# Design review: a nanobody against a SnoaL-like protein

The target is a SnoaL-like domain-containing protein from Actinomycetes.

Target sequence: MSTPVLPTAVRDYLALIDDDAAQAIRAFSADAQVTDDGHTHRGHDEILAWLTGPASQYETTSTQLSVDQDGPVTTVVVRLTGSFPGGQVDLRNTFTLGPDGLIDDLVISV

Starting nanobody, numbered sequentially along the chain: DVQLQESGGGLVQAGGSLRLSCAASGSLLDFFVVGWWRQAPGKEREFVARIFRPYTTDLADSVKGRFTISIDSAENTLALQMNRLKPEDTAVYYCFASNSRNYWGQGTQVTVSS

All structures and binding outcomes here are computed predictions, not measurements.

## CDR2 and the target's Asp37, His39 and Val110

Replacing the binder's threonine 57 with lysine and arginine 101 with asparagine is expected to strengthen the complex. In CDR2, Thr57 makes two hydrogen bonds to target Asp37. Lys57 keeps the backbone bond and rests against the aspartate, where its positive charge may help. Position 101, in CDR3, has no lasting contact before or after, while binder Asp30 gains one with target Pro54. Neither replacement can be credited alone, and both enter the template, the best design so far.

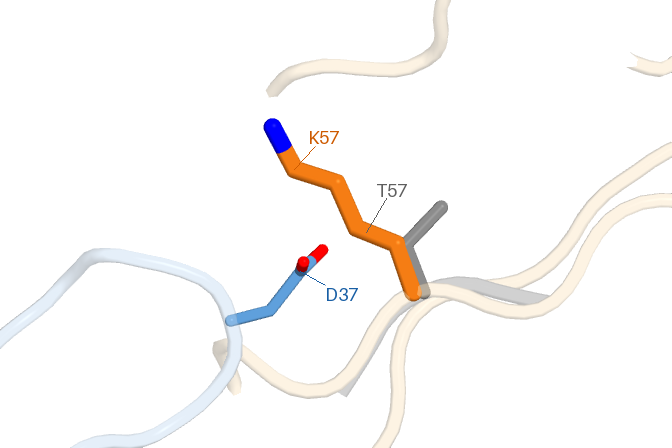
Threonine 57 to lysine beside target Asp37, with the old side chain gray, the new one orange and the target's residues blue. Here and below, any dashes link polar atoms that lie close in one sampled model; the discussion ignores those that don't recur across predictions.

With aspartate 58 changed to serine, the binder is predicted to attach far less firmly than the template. This CDR2 aspartate lies against target Val110, and the variant cannot be placed reliably. That contact alone does not explain so large a loss.

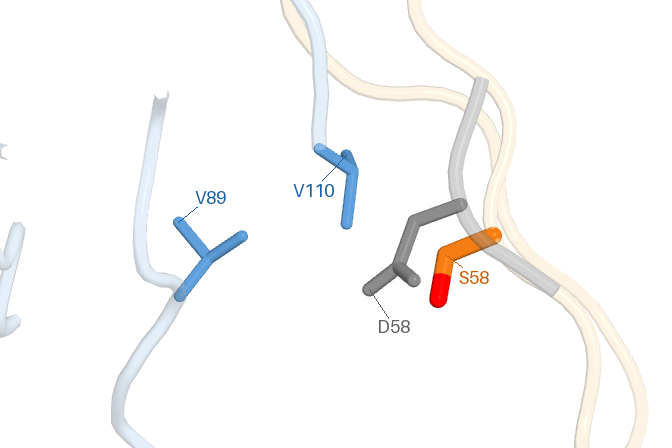
Aspartate 58 to serine, with target Val89 and Val110.

The variant combining leucine 29 to tyrosine and tyrosine 55 to aspartate is modelled to bind far more loosely. Leu29 in CDR1 only grazes target Ala55, whereas Tyr55 in CDR2 sits against target Asp36, His39 and His41. No dependable pose emerges. Exchanging an aromatic ring for a negative charge beside Asp36 could be costly, though the two replacements are not separated.

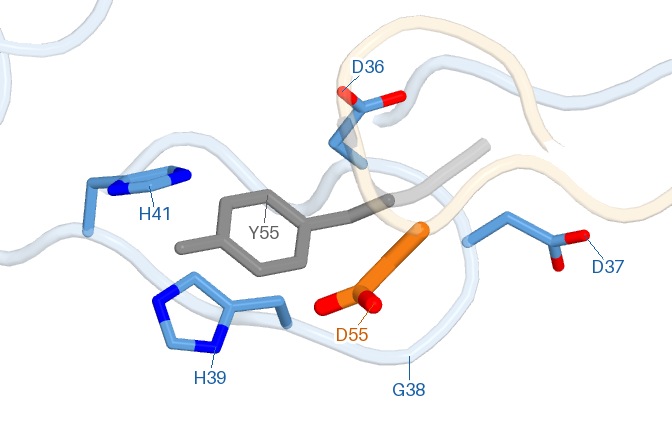
Tyrosine 55 to aspartate, with target Asp36, Asp37, His39 and His41.

## The target's surface around Tyr58 and Phe84

Here phenylalanine 32 to leucine, with asparagine 99 to serine, keeps predicted binding about steady. In CDR1, Leu32 covers target Tyr58, Thr60 and Phe84 as phenylalanine does, suggesting that an aliphatic side chain can serve. Ser99 in CDR3 meets target Tyr58 more fully than asparagine, and new hydrogen bonds join binder Asp30 to target Tyr58 and binder Arg53 to target Thr60. These bring no net advantage, and the template stays.

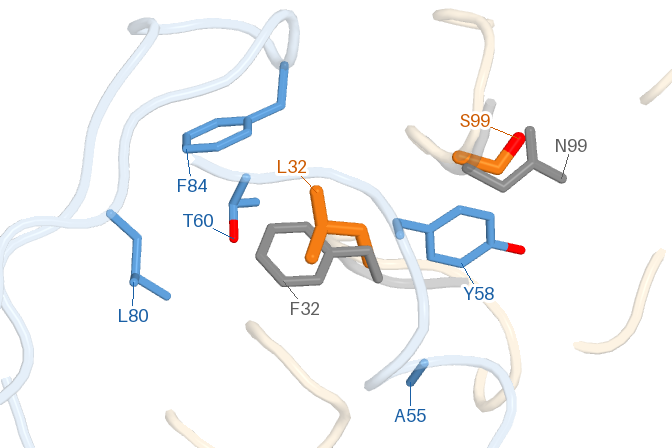
Phenylalanine 32 to leucine and asparagine 99 to serine, with target Tyr58, Thr60 and Phe84.

Changing arginine 50 to glutamate and lysine 57 back to threonine is expected to weaken the complex greatly. Arg50 in CDR2 donates a hydrogen bond to the backbone of target Gln88 and leans on Val89, while Lys57 holds target Asp37. The variant has no clear binding position. Glutamate cannot donate that bond, and together the replacements make the loop more negative against an acidic target, so either effect may contribute.

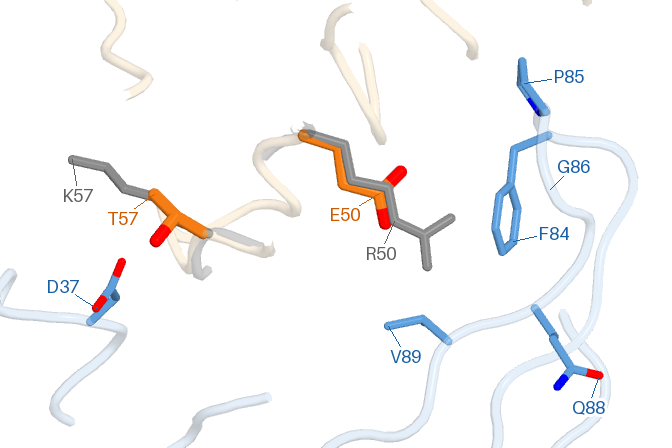
Arginine 50 to glutamate and lysine 57 to threonine, overlaid on the template's pose, with target Asp37, Gln88 and Val89.

Carrying phenylalanine 32 to tryptophan and arginine 53 to histidine, the binder is predicted to attach much less firmly. In the template, Phe32 fits against target Tyr58, Thr60 and Phe84, and Arg53 in CDR2 brushes target Ile17, Asp36, Trp50, Ala55, Leu80 and Leu91. Tryptophan may be too bulky, or histidine may lack arginine's reach and charge, but there is no trustworthy pose to tell which.

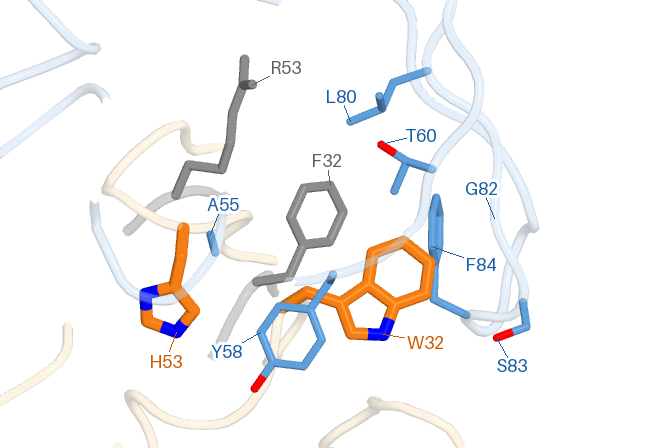
Phenylalanine 32 to tryptophan and arginine 53 to histidine, with target Ala55, Tyr58, Thr60 and Phe84.

With arginine 53 changed to lysine and serine 98 to tyrosine, modelled binding is looser. Lys53 keeps the charge but no longer reaches target Ile17, Leu80 or Leu91. In CDR3, Ser98 touches target Phe84, and Tyr98 extends this to Ser83 and Pro85, with a hydrogen bond to Ser83. Binder Asn102 also meets Pro85. The added contacts do not make a better design, and either replacement could be responsible.

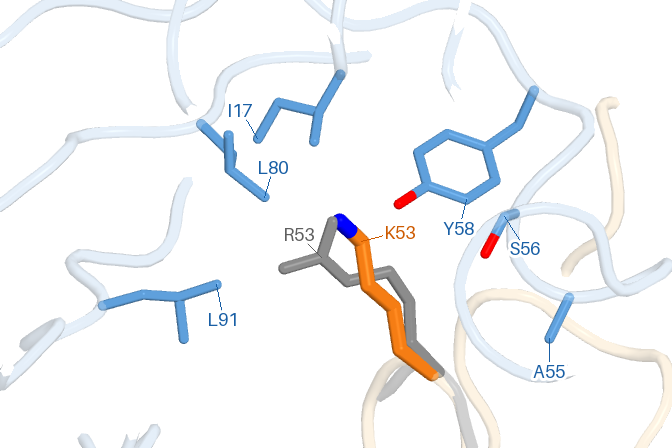
Arginine 53 to lysine, with target Ile17, Ala55, Leu80 and Leu91.

## CDR1 and CDR2 near the target's Ala55 and Val110

Here aspartate 58 to alanine sharply lowers predicted binding. As with serine, shortening the side chain that meets target Val110 leaves the binder's placement uncertain. A small nonpolar group appears no better a substitute than a small polar one.

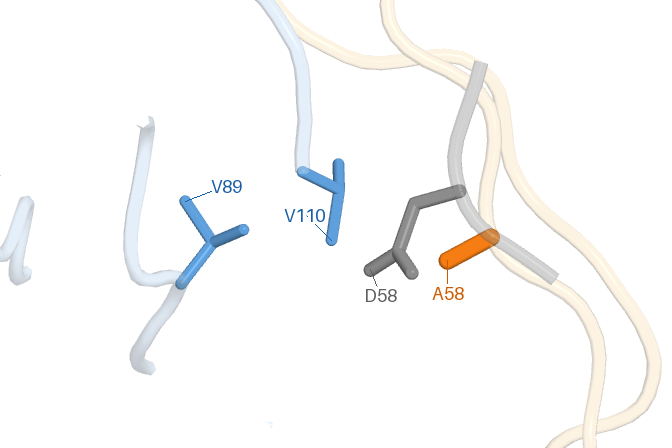
Aspartate 58 to alanine, with target Val89 and Val110.

Changing aspartate 30 to proline and proline 54 to leucine is expected to leave the complex about as strong as before. Asp30 in CDR1 rests on target Pro54 and shares a backbone hydrogen bond with target Ala55, while Pro30 only skims both. The binder's own position 54, in CDR2, has no persistent contact either way, and Lys57 stops packing against target Asp37. The lost contacts seem dispensable in this pairing, but neither replacement is kept.

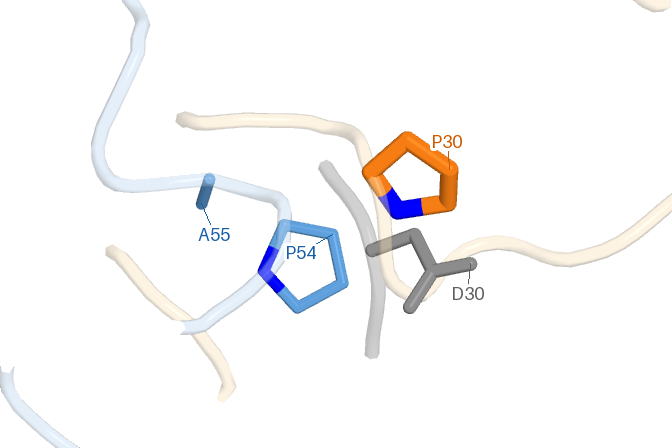
Aspartate 30 to proline, with target Pro54 and Ala55.

With proline 54 changed to aspartate, the binder is predicted to attach far less firmly. The proline has no stable contact to lose, yet the variant finds no convincing pose. Since leucine is tolerated in the preceding pair, the negative charge is the likelier cause, perhaps through repulsion from target Asp36.

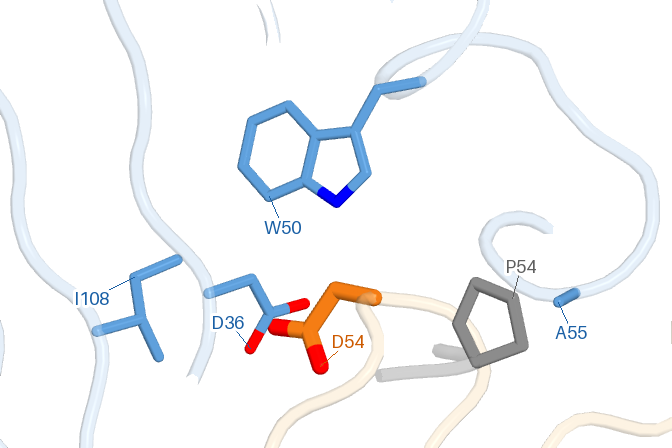
Proline 54 to aspartate, overlaid on the template's pose, with target Asp36, Trp50, Ala55 and Ile108.

For aspartate 58 to arginine, computed binding is far looser. A long, positive side chain replaces the one lying on target Val110, and the pose again becomes unreliable. Serine, alanine and arginine all fare badly, which suggests a specific need for aspartate that the contacts do not reveal.

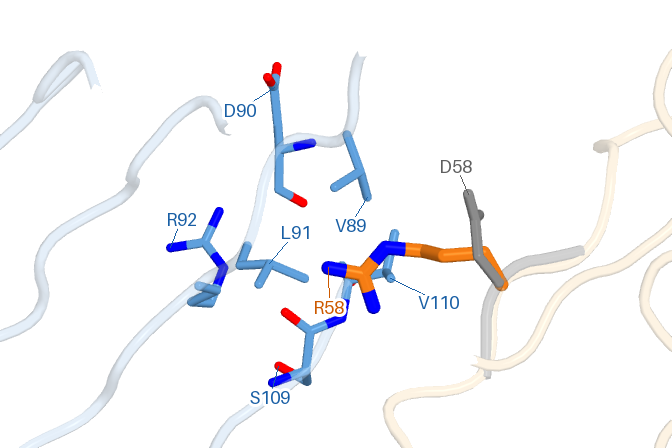
Aspartate 58 to arginine, overlaid on the template's pose, with target Val89, Asp90, Arg92 and Val110.

Here phenylalanine 31 to arginine lowers predicted binding steeply. Phe31 in CDR1 makes only glancing contact with target Ala55, too little to explain why the variant lacks a well-defined pose. The ring may instead support the shape of its own loop.

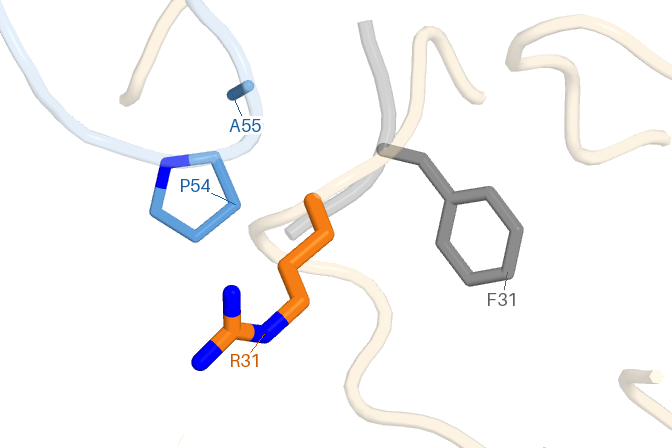
Phenylalanine 31 to arginine, overlaid on the template's pose, with target Pro54 and Ala55.

Changing arginine 53 to aspartate is expected to weaken the complex severely. Arginine's light contacts include target Asp36, Leu80 and Leu91, and the short, acidic replacement yields no credible pose. Alongside the paired histidine and lysine variants, this suggests that both reach and charge matter.

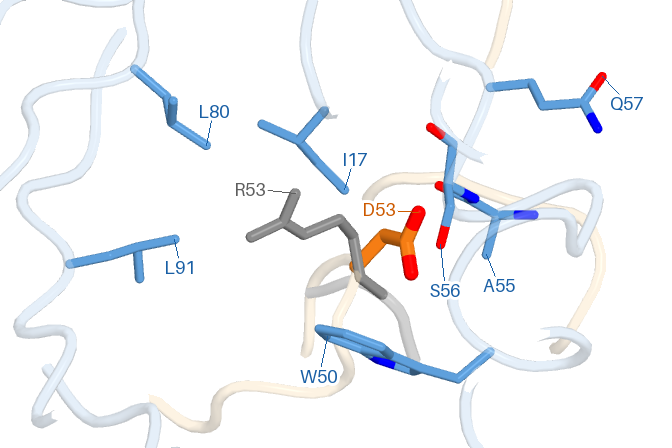
Arginine 53 to aspartate, overlaid on the template's pose, with target Ile17, Trp50, Leu80 and Leu91.

## Around the target's Asp37, Pro85 and Ala55

Carrying lysine 57 to proline, the binder is predicted to attach much less firmly. Lys57 packs against target Asp37 and forms a backbone hydrogen bond with it, whereas Pro57 hardly reaches it. Binder Asp30 also loses its contact with target Pro54. Proline has no backbone amide hydrogen and restricts the chain, which plausibly explains the missing bond.

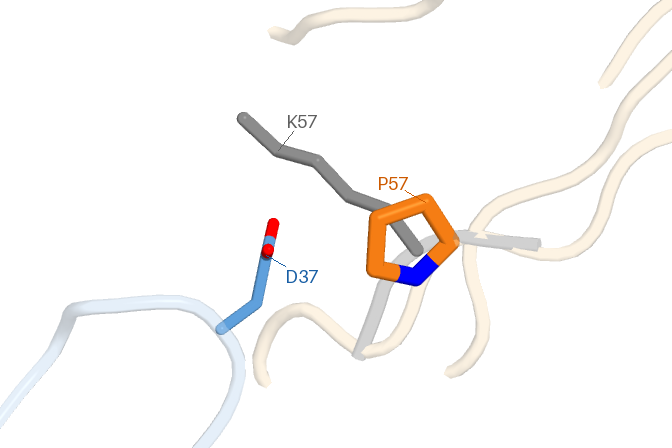
Lysine 57 to proline, with target Asp37.

For phenylalanine 96 to leucine, modelled binding is far looser. This CDR3 position still contacts target Pro85, and binder Asn99 and Asn102 gain packing with target Tyr58 and Pro85 respectively, but framework Trp37 loses target Gly86. Aromatic rings stack well on proline, so leucine may preserve the contact without its quality.

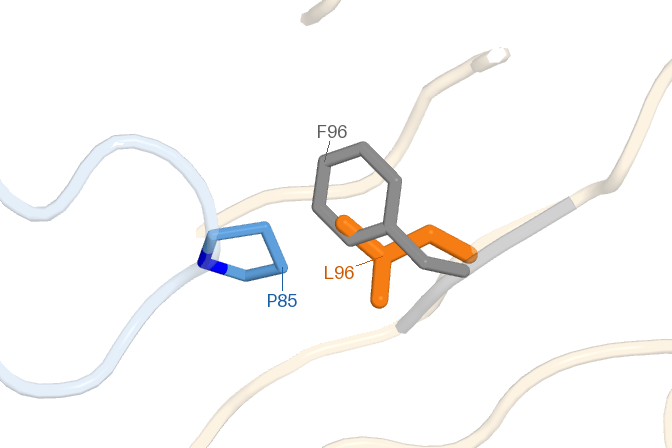
Phenylalanine 96 to leucine, with target Pro85.

Here proline 54 to arginine raises predicted binding, and the variant becomes the template. Unlike the proline, Arg54 lightly touches Pro54 and Ala55 in a target helix. Binder Tyr55 gains a hydrogen bond to target His39, while binder Thr56 and Lys57 lose packing with target Ser109 and Asp37 respectively. A preference for positive charge would fit all the replacements at this position, though the new hydrogen bond may also contribute.

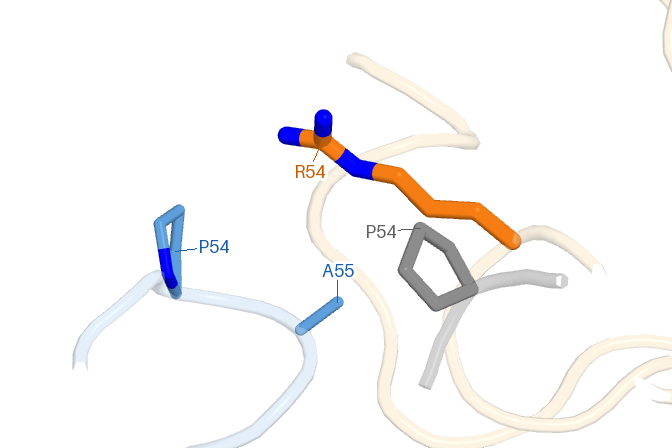
Binder proline 54 to arginine, with target Pro54 and Ala55.

Changing phenylalanine 32 to serine and threonine 56 to arginine is expected to weaken the complex greatly relative to the new template. Phe32 covers target Tyr58, Thr60 and Phe84, and Thr56 in CDR2 hydrogen-bonds to target Asp36. The variant cannot be positioned with confidence. Serine offers little hydrophobic surface, and arginine may not fit threonine's place, but their effects cannot be separated.

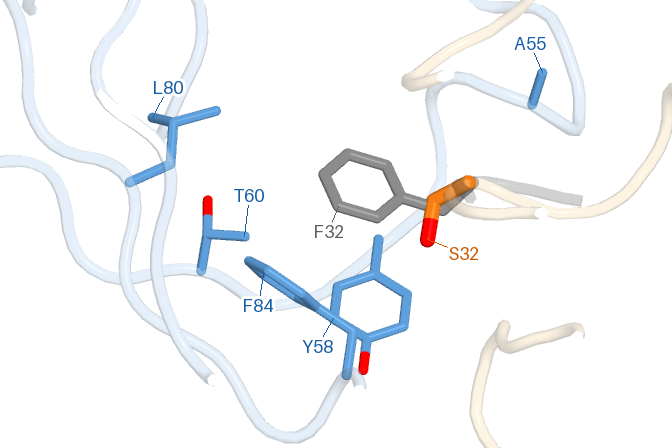
Phenylalanine 32 to serine, overlaid on the template's pose, with target Tyr58, Thr60 and Phe84.

## The interface as a whole

The best design carries threonine 57 to lysine, arginine 101 to asparagine and proline 54 to arginine. It is predicted to bind far better than the starting nanobody, with a confidently modelled interface.

Final sequence: DVQLQESGGGLVQAGGSLRLSCAASGSLLDFFVVGWWRQAPGKEREFVARIFRRYTKDLADSVKGRFTISIDSAENTLALQMNRLKPEDTAVYYCFASNSNNYWGQGTQVTVSS

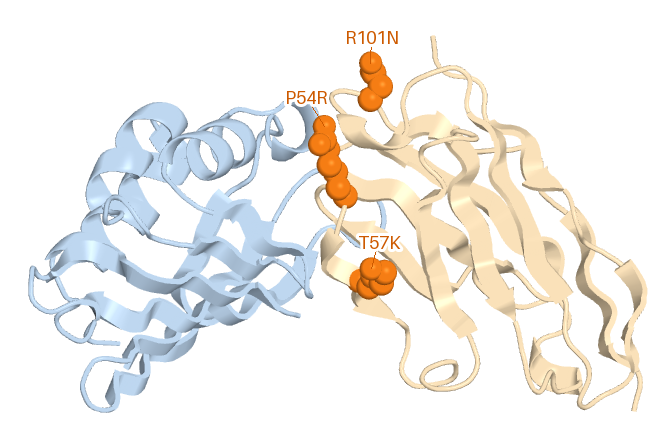
The final complex, with the target pale blue, the binder pale orange and side chains that differ from the start as orange spheres.

The predictions favor hydrophobic, largely aromatic cover for the target's Phe84 and Pro85, supplied by binder Phe32, Val33, Trp37, Phe52, Phe96 and Trp104. Position 96 appears to need its ring, while position 32 accepts leucine, at least alongside Ser99. Binder Arg50 and Asn102 add hydrogen bonds to the backbone of this part of the target.

Along the target's Asp36 to His39 stretch, they favor hydrogen bonds from binder Tyr55, Thr56 and the backbone of Lys57. Elsewhere in CDR2 they favor arginine at 53 and 54 and aspartate at 58, and in CDR1 they favor keeping Phe31 despite its slight contact.

They argue against proline at 57 and acidic side chains at 53 and 54, and less certainly at 50 and 55. Positive charge is no general remedy, since arginine at 31 or 58, or at 56 together with Ser32, greatly lowers predicted binding.